Researcher: The target is a Roadblock/LAMTOR2 domain-containing protein from Lucilia, with this sequence: MPNQKKNQNKRTRAYVDEVFRQIEQKPDVTDIMILNNKGNPVKTTMENSLAIQYAGLYEILRDKVCMGLQKMDARNELIMLRLRTTKNETLIVPDGKITIVVTQNAKDGFQSA

The starting design is an 81-residue minibinder: MINIFIDDDGDPEVISSDDGPTDLDAVVELYAEIFGDETVDNVIIVSPDNDDNVDKFYDDIALAVLFLVRLLREIDDDDDD

Predicted starting complex, target first:
Amino acid sequence: MPNQKKNQNKRTRAYVDEVFRQIEQKPDVTDIMILNNKGNPVKTTMENSLAIQYAGLYEILRDKVCMGLQKMDARNELIMLRLRTTKNETLIVPDGKITIVVTQNAKDGFQSA
Amino acid sequence: MINIFIDDDGDPEVISSDDGPTDLDAVVELYAEIFGDETVDNVIIVSPDNDDNVDKFYDDIALAVLFLVRLLREIDDDDDD
Repeated sequence: MPNQKKNQNKRTRAYVDEVFRQIEQKPDVTDIMILNNKGNPVKTTMENSLAIQYAGLYEILRDKVCMGLQKMDARNELIMLRLRTTKNETLIVPDGKITIVVTQNAKDGFQSA
Repeated sequence: MINIFIDDDGDPEVISSDDGPTDLDAVVELYAEIFGDETVDNVIIVSPDNDDNVDKFYDDIALAVLFLVRLLREIDDDDDD
């Protein structure tokens, strides 16, 4: 049959591009990187040479956190990692095949609690 | 599940044994050095089993990123399931 699923994939890719732009346009966001399952950047706002360096570091960091979680309980998984430094905050969101990394400006008291 | 919420006083609450943070500390220190920061002040780790106290870490950017990763999963598999 002519694949309605292929048409939905084209719509989903359009959503990917739109959501990527929406994240990039958020006022505190400085960089976005999407990594594939090999740890290579497949879409990013960074220059390619820097993106490759940072992708390796993000992959190592993700793996170390995942290993730490599994030591505590083997059923644990990492949904999201947020690393806060004096300059910025980095979000690392792994999902089996893909990892998305977003860097944004550091905020005092960004939590609402 | 790990419910790690970064406290306000710089005392990261890793729900872990003493051995878990050692590897994390080394990677966090490398990350901070490469990005030009002196130290990582806070680490937030979100996992499935702690939903109530971590909702504050699902701000606009986190939700958008979670949505984006799910969209990317759908494209790569040609999502027949």

How does it sit?

Modeller: Every structure and binding verdict here comes from computation, not experiment. The binder's strand 3 pairs with the target strand running from I79 to R84. Its helix 1 lies against target Y54, L57 and L61, while helix 2 covers a hydrophobic surface including target V16, I23, V93 and I100.

Researcher: What happens with the binder replacements L30F in helix 1 and S47T in strand 3?

Modeller: The mutant scores level with the start, which remains the current lead. The phenylalanine trades target L57 for K64, and threonine reaches target L69 where serine only grazes E77 and I79.

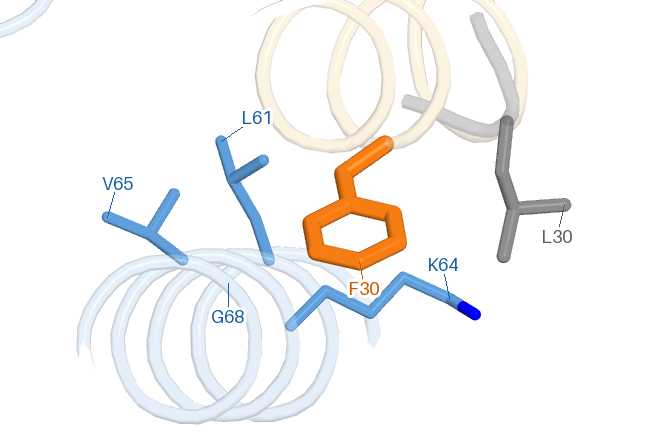
L30F near target L61, K64, V65 and G68, with the old binder overlaid on the new pose, the old side chain gray, the new one orange and target residues blue. Each close-up shows one of several predicted models, with close polar atoms joined by dashes; the text follows the consensus of the predictions, so the two can differ.

Researcher: And Y31L in helix 1 with V46I in strand 3?

Modeller: Predicted affinity increases, making this the current lead. Leucine keeps tyrosine's packing on target L61 and L83 but gives up T85 and T90, including the hydrogen bond to T90. Isoleucine preserves valine's backbone pairing and packing with target I79 and M80. Binder I34 also gains target Y58, so helix 1 may settle better, though neither replacement can be credited alone.

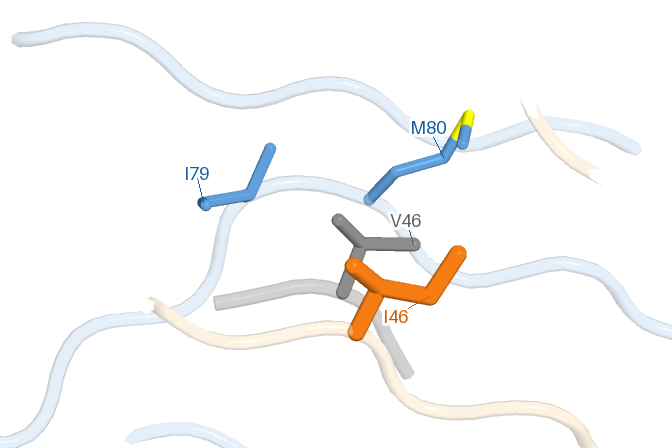
V46I beside target I79 and M80.

Researcher: How about V43E in strand 3 and I75H in helix 2?

Modeller: The calculation strongly disfavors them and yields no reliable pose. In the current lead, V43 rests on target L83, and I75 on target T12 and R13. Burying a charge against leucine is a plausible cost, but histidine may contribute.

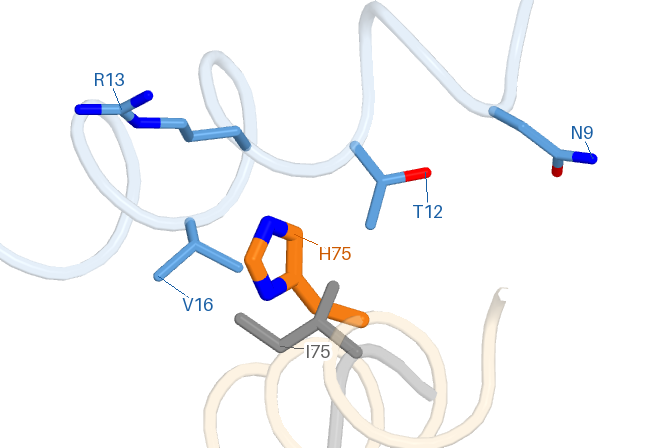
I75H with target N9, T12, R13 and V16.

Researcher: What do the loop replacements E38M and F57L do?

Modeller: Predicted affinity decreases sharply. Methionine still touches target T85 and K87 but lacks glutamate's hydrogen bond to N88. Leucine retains the backbone bond to target R82 but loses the ring's packing on R82 and A113. Either loss could matter.

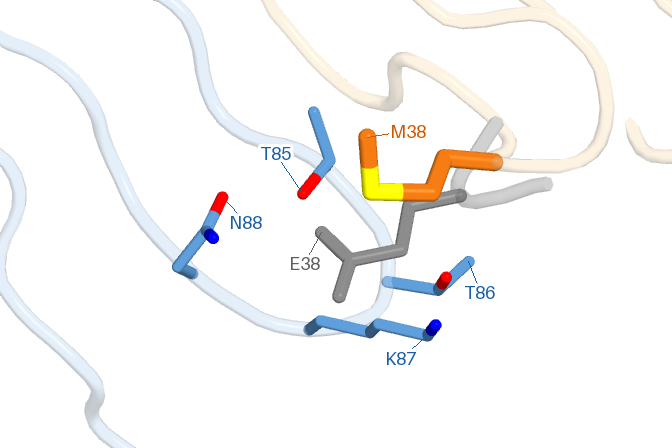
E38M among target T85, T86, K87 and N88.

Researcher: Suppose V43T comes with E74D in helix 2?

Modeller: That scores far below the current lead. Threonine is shaped like valine, yet hardly reaches target L83. Position 74 goes from brushing target N9 and T12 to no stable contact. Since it contributes little beforehand, I suspect the polar hydroxyl at 43.

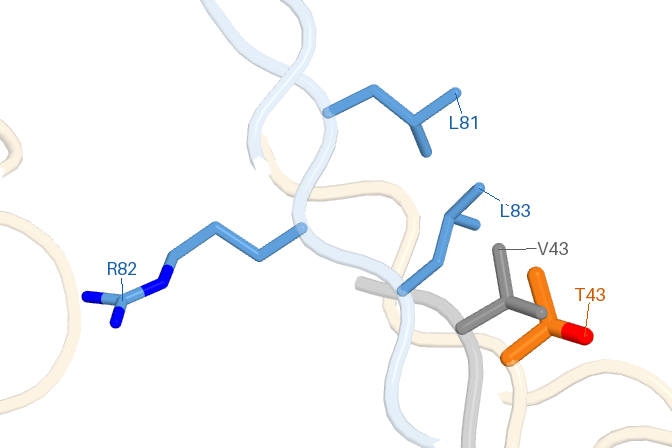
V43T facing target L81, R82 and L83.

Researcher: What about T39Y in a loop and V69Y in helix 2?

Modeller: This mutant underperforms heavily in silico. Y39 adds a backbone bond to target T86, which threonine barely meets. Y69 hydrogen-bonds to target D95 but loses valine's contact with I98. Binder E38 also loses its bond to target N88, and binder N42 and I44 stop packing on target R84. The bulky rings may disturb the surrounding fit.

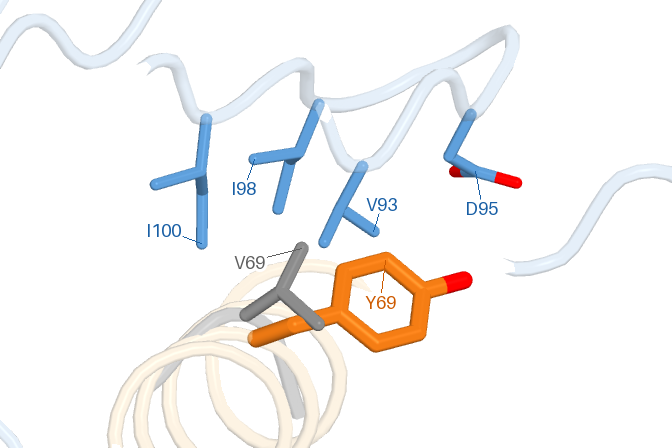
V69Y with target V93, D95, I98 and I100.

Researcher: And Y58W in a loop with V65L in helix 2?

Modeller: They are expected to reduce affinity. Tryptophan adds target I79 to the M80 contact. Leucine reaches target I23 and L91 but leaves I100, while binder L66 loses target V93. The extra bulk may shift helix 2.

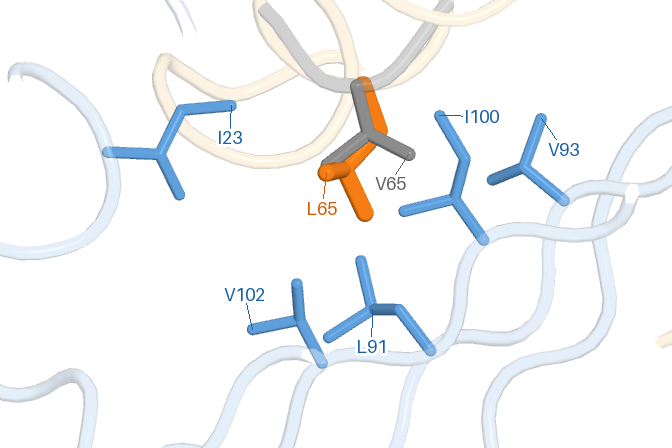
V65L amid target I23, L91, V93, I100 and V102.

Researcher: How do E33D in helix 1 and I75M fare?

Modeller: Predicted affinity is essentially unchanged, so the current lead stays. Aspartate still touches target L57, and methionine covers target T12 and R13 as isoleucine does. Both preserve the original chemical character, which probably explains the tolerance.

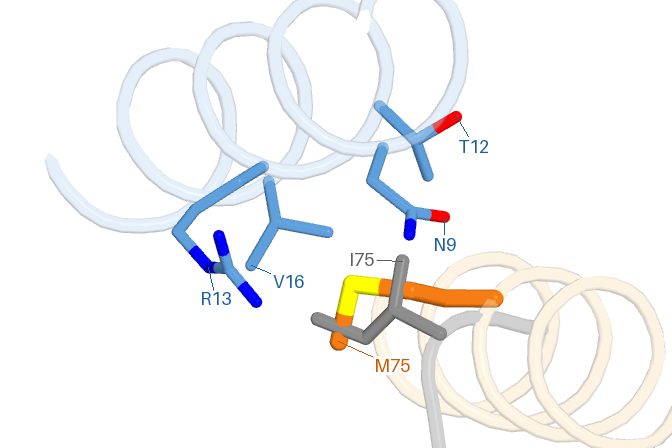
I75M near target N9, T12, R13 and V16.

Researcher: What of D41G in strand 3 and L68F in helix 2?

Modeller: The pair scores below the current lead. Glycine keeps the backbone bond to target R84. Phenylalanine keeps leucine's partners, target V16, V19, F20, I23 and I100, and adds target I34. Those contacts don't explain the drop, though glycine might loosen the strand, and nearby binder E38 loses its bond to target N88.

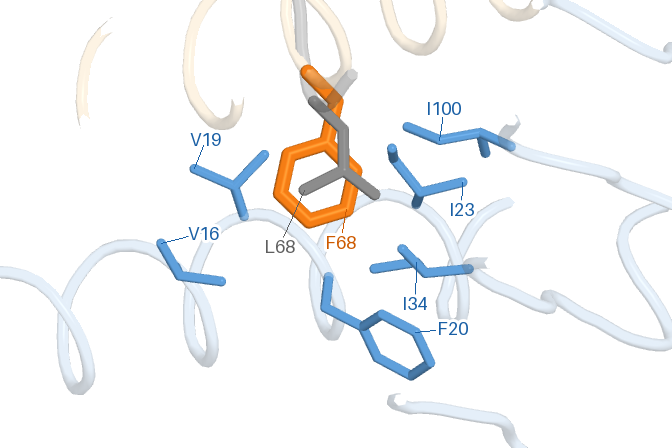
L68F surrounded by target V16, V19, F20, I23, I34 and I100.

Researcher: And F35N in helix 1 with V43Y?

Modeller: Predicted affinity falls steeply, and no trustworthy pose emerges. In the current lead, F35 and V43 both pack on target L83, with F35 also covering T85 and T90. Asparagine could strip that hydrophobic cover, while tyrosine could crowd it.

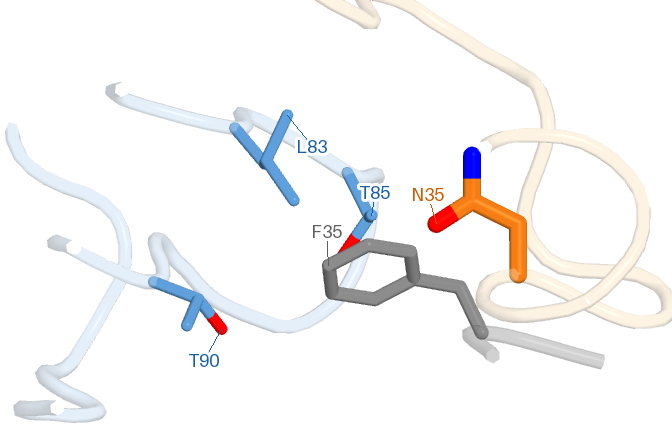
F35N with target L83, T85 and T90.

Researcher: What does S47T do alongside P48S in the adjoining loop?

Modeller: This mutant outperforms in silico and becomes the current lead. Threonine keeps serine's contact with target L69 and adds N76. S48 retains proline's packing on target E77 and I79 and now hydrogen-bonds to the E77 backbone. Unlike proline, serine has a backbone NH to donate, which may extend the strand pairing. S47T made no net difference alongside L30F, hinting at P48S without isolating it.

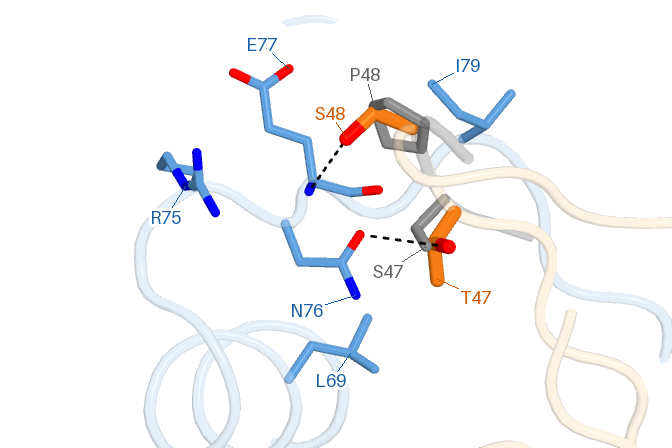
P48S and S47T beside target L69, R75, N76, E77 and I79.

Researcher: What about the loop replacements K56R and D59H?

Modeller: They are expected to reduce affinity greatly. Neither new residue holds a steady contact. K56 only skims target A113, whereas D59 forms a salt bridge with target R82, so losing that charge pair is the likelier cause. Binder F57 also loses its backbone bond to that arginine.

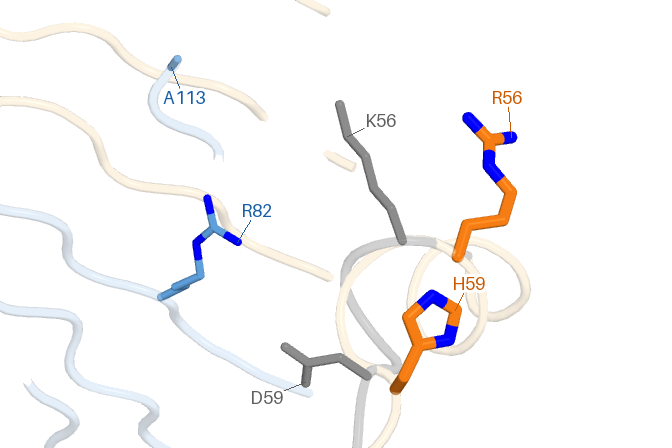
K56R and D59H with target R82 and A113.

Researcher: And A26L with L30F, both in helix 1?

Modeller: The calculation disfavors this by a wide margin. Phenylalanine adds target L57 and K64 to I60 and L61, but L26 scarcely touches target K64, where alanine packs. Since L30F was tolerated in the starting design, the trouble may be bulk at 26, or at both positions together.

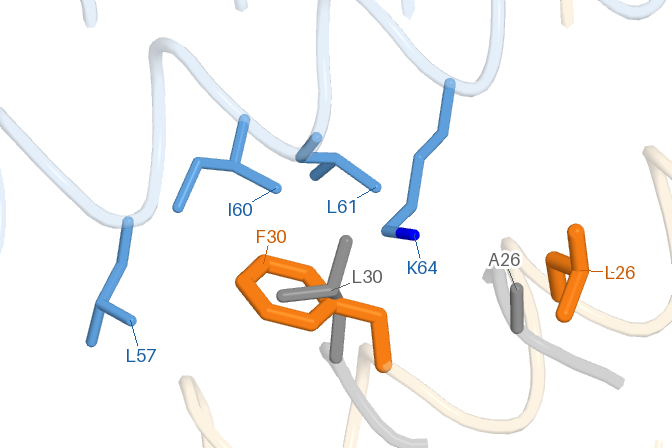
L30F and A26L along target L57, I60, L61 and K64.

Researcher: How do N42R and I44D fare in strand 3?

Modeller: They score well below the current lead. Backbone bonds to target R84 and R82 persist, but both side chains stop packing on R84. The new arginine also puts a positive charge near it, which is probably repulsive.

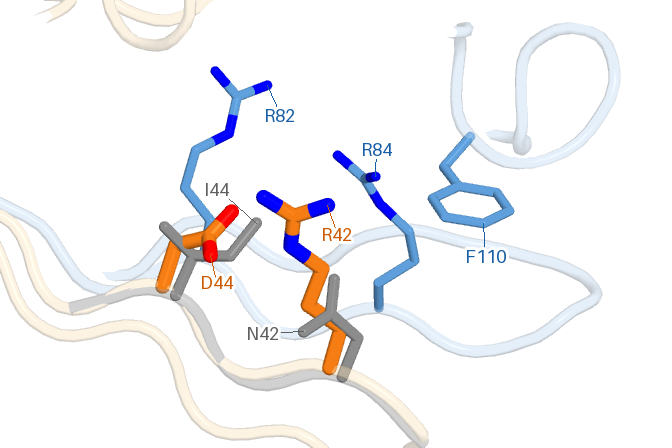
N42R and I44D near target R82, R84 and F110.

Researcher: And I44D with D79L in the tail loop?

Modeller: Predicted affinity drops sharply. D44 again keeps the backbone bond without isoleucine's packing on target R84, and leucine forfeits aspartate's salt bridge with target R13. Either could be responsible.

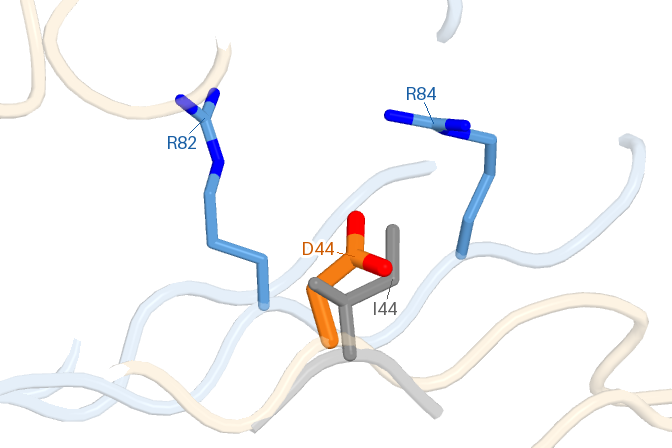
I44D beside target R82 and R84.

Researcher: What about I44D with I75D?

Modeller: It underperforms markedly in silico, although D44 now forms a salt bridge with target R84. D75 keeps target T12 but loses R13. Every I44D mutant scores far lower, suggesting that hydrophobic packing here is worth more than charge pairing, though I44D never appears alone.

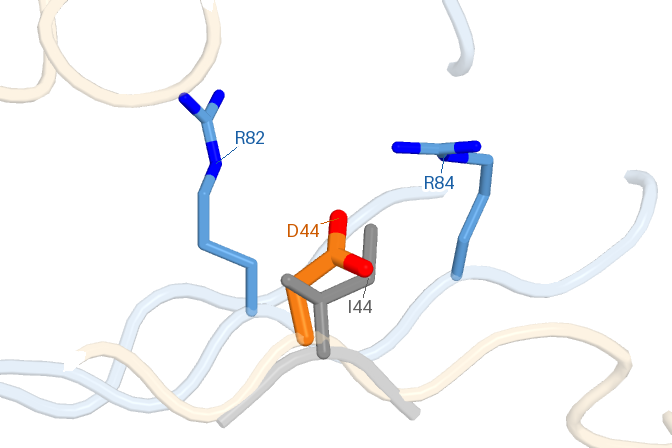
I44D with target R82 and R84.

Researcher: Which design comes out best overall?

Modeller: The one carrying Y31L, V46I, S47T and P48S, which scores far above the start with a confidently predicted interface: MINIFIDDDGDPEVISSDDGPTDLDAVVELLAEIFGDETVDNVIIITSDNDDNVDKFYDDIALAVLFLVRLLREIDDDDDD

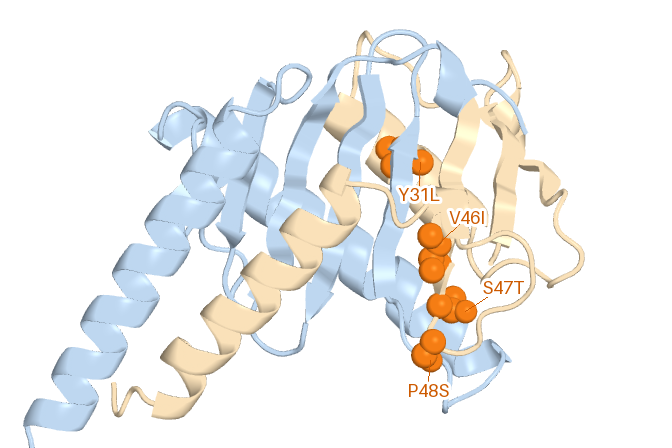
The final complex, with the target pale blue, the binder pale orange and side chains differing from the start as orange spheres.

Researcher: So what does this target want from a binder?

Modeller: The predictions favor backbone pairing along target E77 to R84, with threonine at binder position 47 and serine at 48. They favor hydrophobic binder residues L31, F35 and V43 around target L83, I44 against target R84 and I46 against target M80. On helix 2, they favor the modest aliphatic side chains of V65, L68 and V69, with isoleucine or methionine at 75. At the edges, the preferred design keeps binder E38, D59 and D79 facing target N88, R82 and R13.

Because the replacements come in pairs, individual preferences are inferences. Still, the predictions argue against polar or bulky residues at binder position 43, aspartate at 44, removing those acidic partners, and enlarging side chains that already fit.